A nanobody against a kinase-like protein from Glomeraceae

The target was a kinase-like domain-containing protein from the fungal family Glomeraceae, possibly represented here by a single domain. Its site combined helical residues, an acidic strand residue and several loops rich in charged side chains.

Target sequence: MHRRLDFCSRIIRILGISFDEITKEYLFIMQYADGGDLRNYLKHHFSELTWEDHKIQLAYQVTEGIKYLHGENILHRDLHSKNVVIHKGEAKIIDLGIAKSTETETNLHSSVLGMIPYIDPKLLENCFYKYDKRSDIYSLGVLMWELSSGVPPFNNNDVKLLAIHLINGQREVPIPNTPEEYLKLYQSCWNREPAVRPSIEKVFNKLEKMLNIPTNTNDDNNDDYDDDDDDDDDDAINESLSDEEADPTINDLVLS

Starting nanobody, 113 residues: EVQLVESGGGVVQPGGSLRLSCVASRIIARLRSVAWYRQTPGNQRDWLATIYRSGSTEYADSVKGRFTVSRDNAKNTVYLQMNSLRPEDTALYYCRDLVRGYWGQGTLVTVSS

The predicted pose of the binder on its target:
Amino acid sequence: MHRRLDFCSRIIRILGISFDEITKEYLFIMQYADGGDLRNYLKHHFSELTWEDHKIQLAYQVTEGIKYLHGENILHRDLHSKNVVIHKGEAKIIDLGIAKSTETETNLHSSVLGMIPYIDPKLLENCFYKYDKRSDIYSLGVLMWELSSGVPPFNNNDVKLLAIHLINGQREVPIPNTPEEYLKLYQSCWNREPAVRPSIEKVFNKLEKMLNIPTNTNDDNNDDYDDDDDDDDDDAINESLSDEEADPTINDLVLS
Amino acid sequence: EVQLVESGGGVVQPGGSLRLSCVASRIIARLRSVAWYRQTPGNQRDWLATIYRSGSTEYADSVKGRFTVSRDNAKNTVYLQMNSLRPEDTALYYCRDLVRGYWGQGTLVTVSS
């Protein structure tokens, strides 16, 4: 089954790398995506994106891609908006498996300053810290904020001091009218302490609930269907990741 | 199990019209964003149109003005109205639930004299 997931999944594999002698840039060779990367997609289309139709769905699709990787015990290691692509309104994450095994990653390092906001503060603080699934969850939290804002994280900050500020707990400010459960979810994802961060399964399930709570189609008046979503979510991963203290579900803000 | 079911395909003469339906099974409690695609043998699926939960729509240039996507949320159903059909519109037509990535089984549309 493993070979078929590329057609049904939220993942695009990099097929190869080429070097453009004119621009002096390395180019990824991959499946076409008509919306380009998420960074540019937000720049050009954000005013058309809504919470009801787009933003939670895009977060869900990115999360689904990471959920697949983590289920295969694969770490993404470089999750940010330039590694997510949009095709026909659907998000896919770029699998960097080929890229991380080549010297071309040295040239990618020259642009790392713009990626600092997505890096787990434990890695910024300690070069001996071992990257794990919870480091991907941190990056996902930042990406979820970026979906709410339409702009790169810390776009106007002094890059020299940004890493120090992130280590000390500085985070982007919530955007007005962000659904509360979405906001609490991404804040739990970018907690400084990895043990507080939710697992990818927990993130996926919370986003799924946000999408499945009817607003005006099932004529639900918040039946027992929503109550199944209390803290009785098992804390099977709470020894490493948990967001139950964050408490209220985003459903109360997004769905009526 | 089948999560989406397309229907309404058939044989029609050039210039004719058909309306396709996409109905969600119980597994998808309510459809949100749905897209229509079509596929000819040996080719990838081509995107045609998307309708969002709010009713907002987008169309491929190749079908804009001839095809209309609509939804009936009470019936958990999305429709594709196809007008001014041409022989090159002959294909298997699929709906896709964009949230979960489900595909239907497809319904065949044949445009021939």
């Amino acid at each position: 089954m493993h070979r078929r997931l590329d057609f049904c999944s939220r993942i695009i594999r990099i097929l190869g790398i080429s070097f453009d002698e004119i621009t002096k840039e390395y180019l990824f060779i991959m499946q076409y995506a008509d919306g380009g990367d998420l960074r540019n997609y937000l720049k050009h289309h954000f005013s058309e994106l809504t919470w009801e139709d787009h933003k939670i769905q895009l977060a869900y699709q990115v999360t689904e891609g990471i959920k697949y990787l983590h289920g295969e015990n694969i770490l993404h290691r470089d999750l940010h908006s330039k590694n997510v692509v949009i095709h026909k309104g659907e998000a896919k994450i770029i699998d960097l498996g080929i890229a991380k095994s080549t010297e071309t990653e040295t040239n990618l390092h020259s642009s790392v300053l713009g990626m600092i906001p997505y890096i787990d503060p434990k890695l910024l603080e300690n070069c001996f810290y071992k990257y794990d699934k919870r480091s991907d969850i941190y990056s996902l939290g930042v990406l979820m904020w970026e979906l709410s804002s339409g702009v790169p994280p810390f776009n106007n900050n002094d890059v020299k001091l940004l890493a120090i500020h992130l280590i000390n707990g500085q985070r982007e400010v919530p955007i007005p009218n962000t659904p509360e459960e979405y906001l609490k979810l991404y804040q739990s994802c970018w907690n400084r302490e990895p043990a507080v961060r939710p697992s990818i399964e927990k993130v996926f399930n919370k986003l799924e609930k946000m999408l499945n709570i009817p607003t005006n189609t099932n004529d639900d008046n918040n039946d027992d269907y929503d109550d199944d979503d209390d803290d009785d979510d098992d804390d099977a991963i709470n020894e490493s990741l948990s967001d139950e203290e964050a408490d209220p579900t985003i459903n109360d803000l997004v769905l009526s | 199990e089948v999560q989406l079911v397309e229907s309404g395909g058939g044989v029609v003469q050039p210039g004719g019209s058909l309306r396709l339906s996409c109905v969600a099974s119980r597994i998808i409690a309510r459809l949100r964003s749905v897209a229509w695609y079509r596929q000819t043998p040996g080719n990838q699926r081509d995107w045609l149109a998307t309708i969002y939960r709010s009713g907002s729509t987008e169309y491929a240039d190749s079908v804009k003005g001839r095809f209309t996507v609509s939804r009936d949320n009470a019936k958990n159903t999305v429709y594709l109205q196809m007008n001014s059909l041409r022989p090159e519109d002959t294909a298997l037509y699929y709906c896709r639930d964009l949230v979960r990535g489900y595909w239907g089984q497809g319904t065949l549309v044949t445009v021939s004299s």

Residues are numbered sequentially along each chain, without an antibody numbering scheme. All structures and effects were computed, and none was confirmed by experiment. Each variant carried one swap in the binder and was compared with the reference, the best design up to that point.

The first variant was R96N, in CDR3, where the arginine formed a salt bridge with the target's E90 while lying near the like-charged target R10. The change was predicted to hurt binding severely. The variant could not be placed reliably on the target, so its contacts were unknown. Asparagine is shorter and uncharged, and losing the salt bridge presumably outweighed any relief from repulsion.

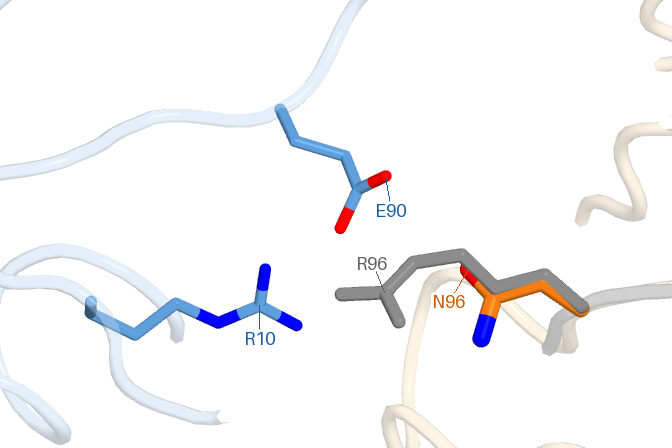
R96N laid onto the reference pose near target R10 and E90, with the old side chain gray, the new one orange and target residues blue. Each close-up shows one of several predicted models, with close polar atoms joined by dashes; the text follows the consensus of the predictions, so the two can differ.

In CDR1, R32F replaced an arginine that hydrogen-bonded to the target backbone at E52 and L211 and rested against the latter. With R32F, the binder was expected to bind far less avidly. Again no dependable pose emerged. A phenyl ring can cover a leucine but cannot donate hydrogen bonds to backbone carbonyls, which may explain the loss.

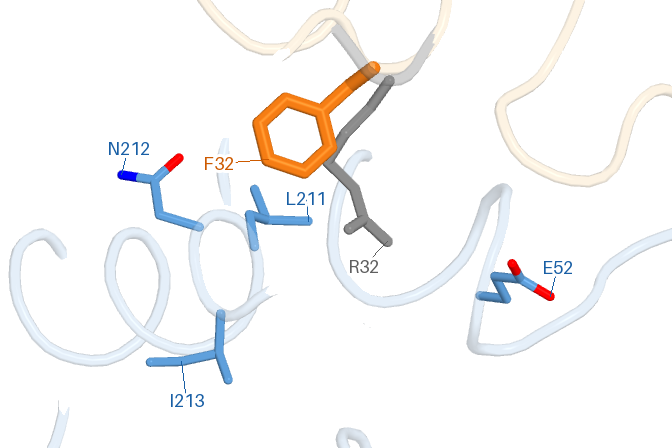
R32F laid onto the reference pose, with target E52, L211, N212 and I213.

L98F altered a CDR3 leucine that lay against the target's E90 and hydrogen-bonded through its own backbone to target R10 and Q61. What the swap did was sharply reduce predicted binding. The placement of the binder became uncertain, but a rigid aromatic ring was plausibly too bulky for these polar surroundings.

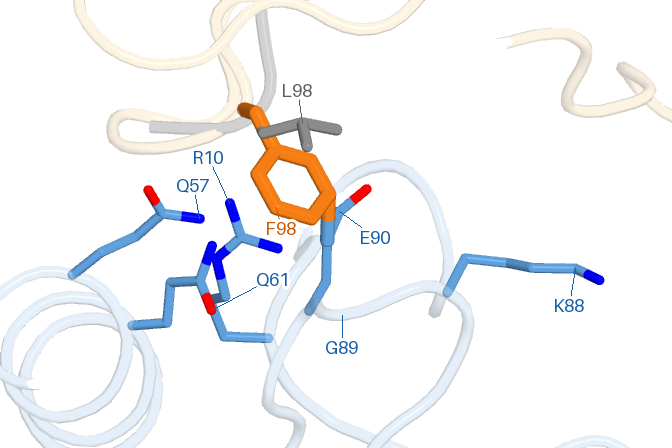
L98F among target R10, Q57, Q61, K88, G89 and E90.

L98S exchanged the same leucine, beside the target's E90, for serine. For this variant, predicted binding improved greatly, and it became the reference. Serine stayed against target E90 and now hydrogen-bonded to it. Its backbone kept the bond to target Q61, though not to R10, and the binder's V99 gained a backbone bond to that same glutamine. A small hydroxyl probably suited the carboxylate better than a hydrocarbon did, and may have let the loop settle closer.

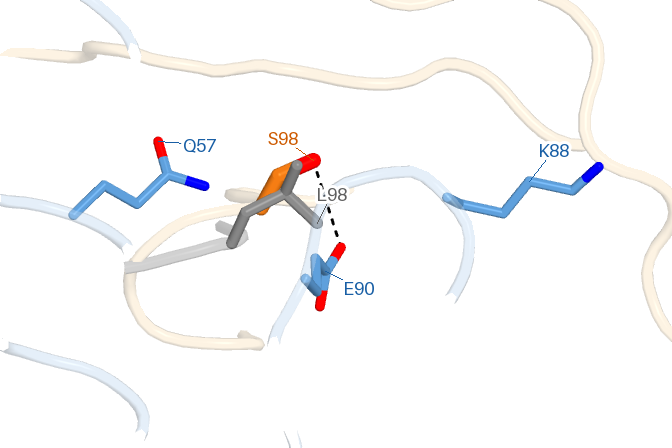
L98S with target Q57, K88 and E90.

A29Y, made on this new background, enlarged a CDR1 alanine that had no consistent contact with the target. The swap seemed to diminish predicted affinity. The tyrosine lay against target I213 and P214, while the binder's R100 gained a hydrogen bond to target Y60 and a salt bridge to target E64. These added contacts did not explain the decline.

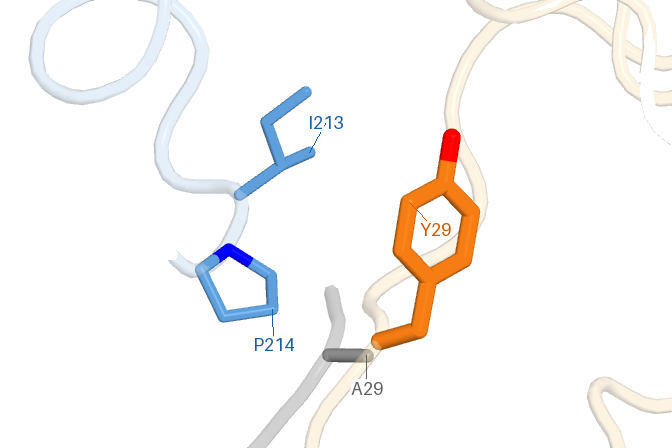
A29Y with target I213 and P214.

S33M replaced a CDR1 serine that hydrogen-bonded to the target's Q57. The variant performed better than the reference in the prediction and took its place, carrying L98S along. Methionine gave up the hydrogen bond and instead nestled against target Q57 and G89. Its flexible, nonpolar chain likely filled space that serine left empty beside the glycine.

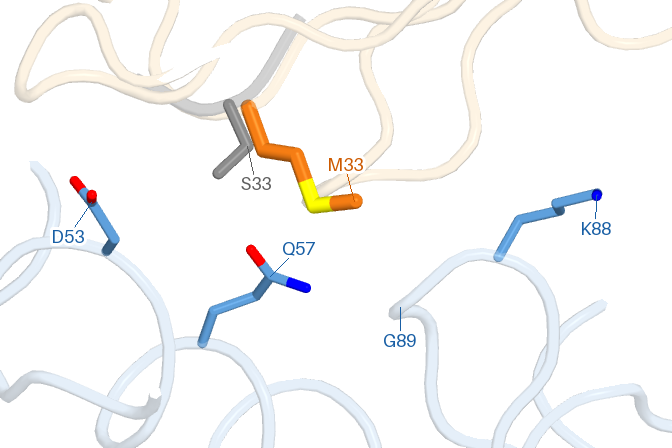
S33M with target D53, Q57, K88 and G89.

In CDR2, Y52D removed a tyrosine that leaned on the target's D53 and H54. The change was predicted to hurt binding badly. The aspartate still touched target D53, bringing like charges together, but no longer reached H54. The binder's R53 gained a salt bridge to target E52 yet lost its backbone bond to target D53, and the binder's M33 left target Q57. Repulsion and the loss of the ring's broad surface probably both contributed.

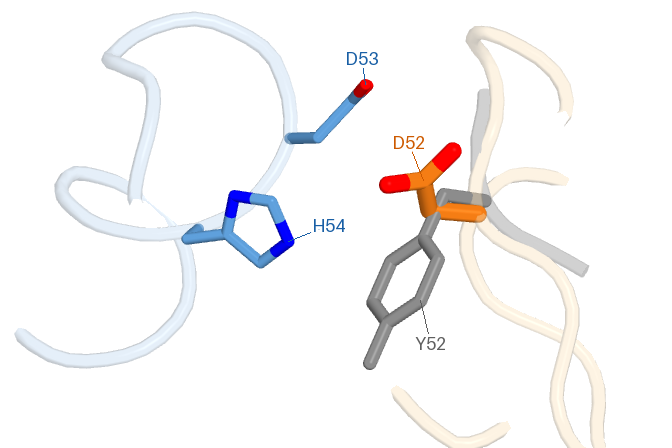
Y52D with target D53 and H54.

M33R put a charge in place of the methionine lying against target Q57 and G89. With M33R, the binder was expected to bind much less avidly. The arginine hydrogen-bonded to the backbone of target G89, and the binder's R30 picked up target N212. However, the binder's framework residue W47 parted from target K88, and its S98 lost hold of target E90. A long, charged group apparently could not fit here without disturbing its neighbors.

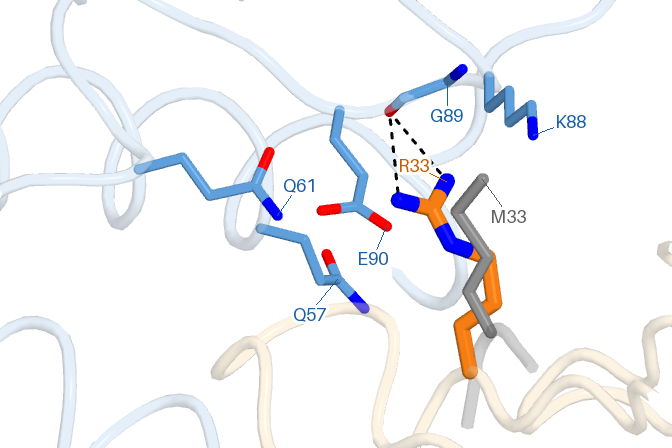
M33R with target Q57, Q61, K88, G89 and E90.

S54Y changed a CDR2 serine that hydrogen-bonded to the target's D53 through both backbone and side chain. What it did was cut predicted binding steeply. The tyrosine lay against target E52 and D53 but kept neither kind of bond. Its bulk may have held the binder's backbone away from the aspartate.

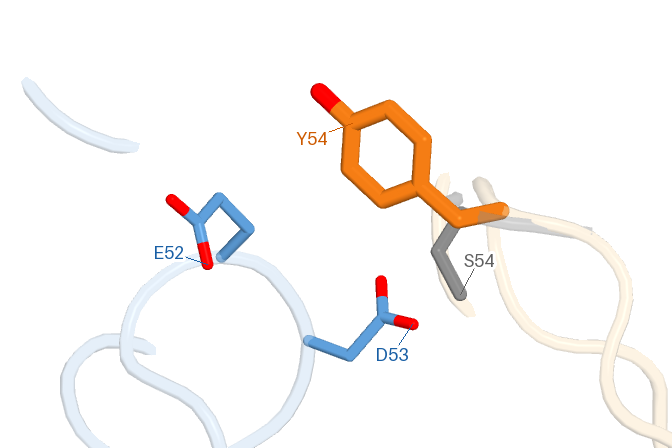
S54Y with target E52 and D53.

R53G stripped the side chain from a CDR2 arginine that touched target T215 and bonded through its backbone to target D53. For this variant, predicted binding persisted about unchanged, and the reference was retained. Glycine lost the threonine contact but kept the backbone bond, suggesting that the arginine side chain contributed little.

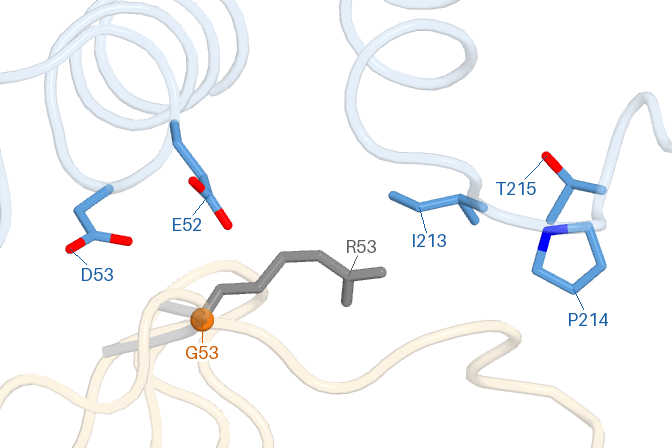
R53G with target E52, D53, I213, P214 and T215.

S98L restored the original leucine in place of the serine bonded to target E90 and Q61, now with M33 present in the binder. The swap seemed to diminish predicted affinity greatly. Leucine regained the backbone bond to target R10 but could not hydrogen-bond to E90. The binder's M33 and W47 also lost contact with target Q57 and K88, respectively. This reinforced the inference that the position needed a small polar residue.

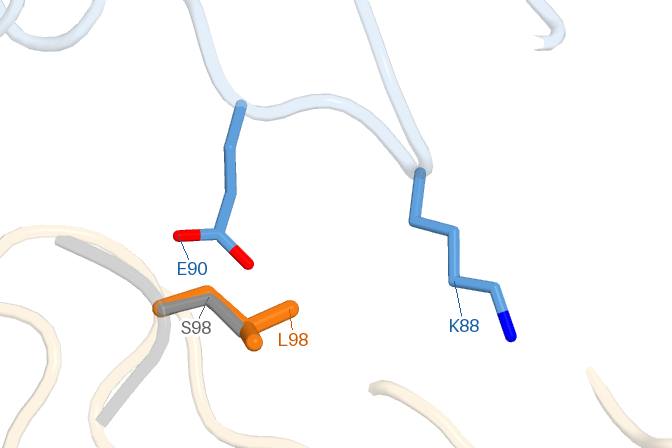
S98L with target K88 and E90.

M33Q exchanged the methionine beside target Q57 and G89 for a polar residue of similar length. The variant performed far worse than the reference in the prediction. Glutamine touched and hydrogen-bonded to target Q57 and also bonded to the backbone of target K88, but the G89 contact disappeared. The new bonds perhaps failed to repay the cost of taking an amide out of water.

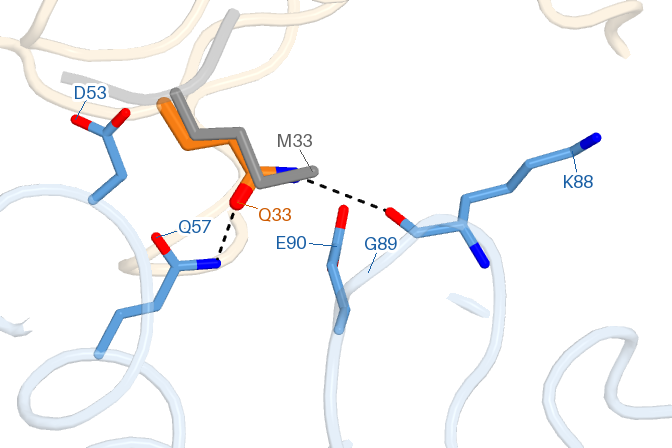
M33Q with target D53, Q57, K88, G89 and E90.

S54A removed only the hydroxyl from the serine bonded to the target's D53. The change was predicted to be roughly neutral for binding and was not carried forward. The pose shifted, but alanine preserved the backbone bond. Set beside the tyrosine variant, this suggested that small size and backbone access mattered more than the hydroxyl.

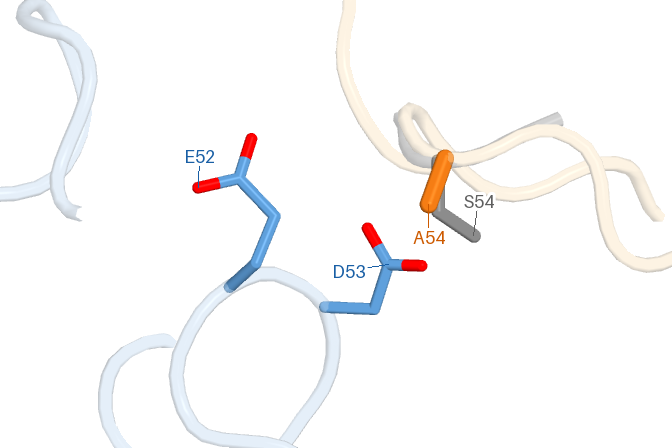
S54A with target E52 and D53.

R53W placed a large ring where the arginine had met target D53 and T215. With R53W, the binder was expected to bind about as before, and the reference stood. Tryptophan traded those contacts for a hydrogen bond and close contact with target E52. Since glycine was also tolerated, the position probably lay at a forgiving edge of the interface.

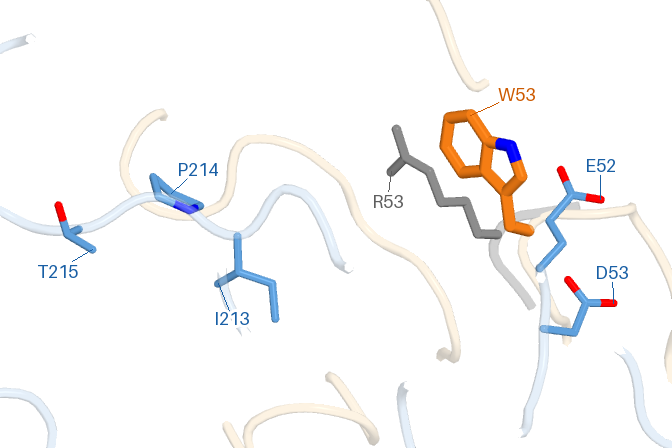
R53W with target E52, D53, I213, P214 and T215.

M33P substituted proline for the methionine against target Q57 and G89. What it did was reduce predicted binding drastically. Proline only grazed target Q57, the pose moved, and the binder's R32 lost its bond to the backbone of target E52. The short, rigid ring likely left the space unfilled and distorted CDR1.

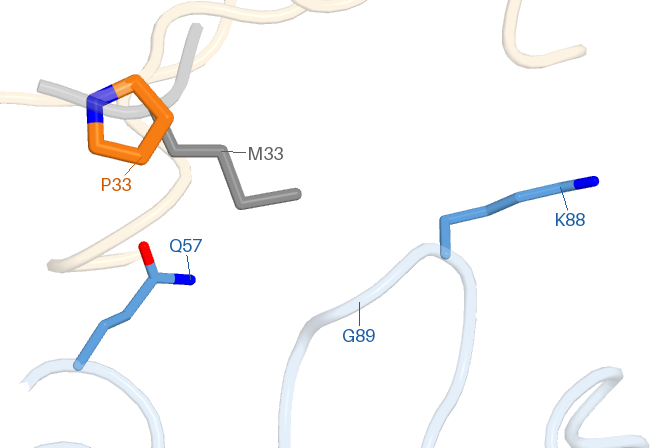
M33P with target Q57, K88 and G89.

The best design overall was S33M/L98S, with a confidently modelled interface and much stronger predicted binding than the starting nanobody.

Final sequence: EVQLVESGGGVVQPGGSLRLSCVASRIIARLRMVAWYRQTPGNQRDWLATIYRSGSTEYADSVKGRFTVSRDNAKNTVYLQMNSLRPEDTALYYCRDSVRGYWGQGTLVTVSS

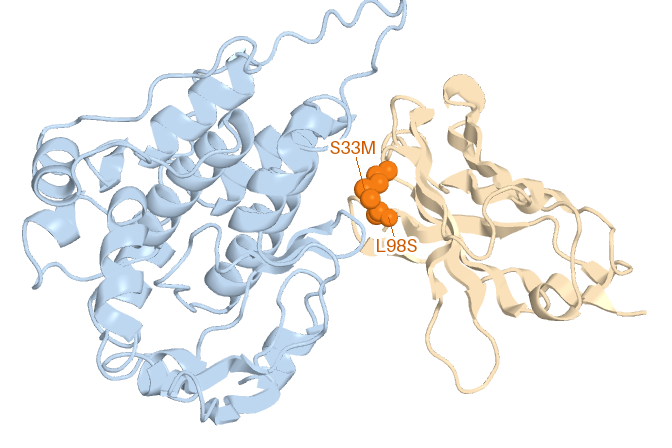
The final complex, with the target pale blue, the binder pale orange and the S33M/L98S side chains as orange spheres.

The predictions favored a binder that met the target's E90 with a positive charge at position 96 and a small hydroxyl at 98. They favored arginine at binder position 32 for the target backbone at E52 and L211, and flexible, nonpolar methionine at 33 against target Q57 and G89. Near target D53, they preferred an aromatic residue at binder position 52 and a small one at 54, while 53 accepted very different side chains. The binder's W47, V99 and R100 also touched the target but were never varied.

The predictions disfavored removing the arginine at binder position 32 or 96, bulky hydrophobic residues at 98, arginine, glutamine or proline at 33, an acid at 52, and tyrosine at 29 or 54. Extra contacts alone were a poor guide, and the swaps that were kept appeared to match the size and polarity of their surroundings.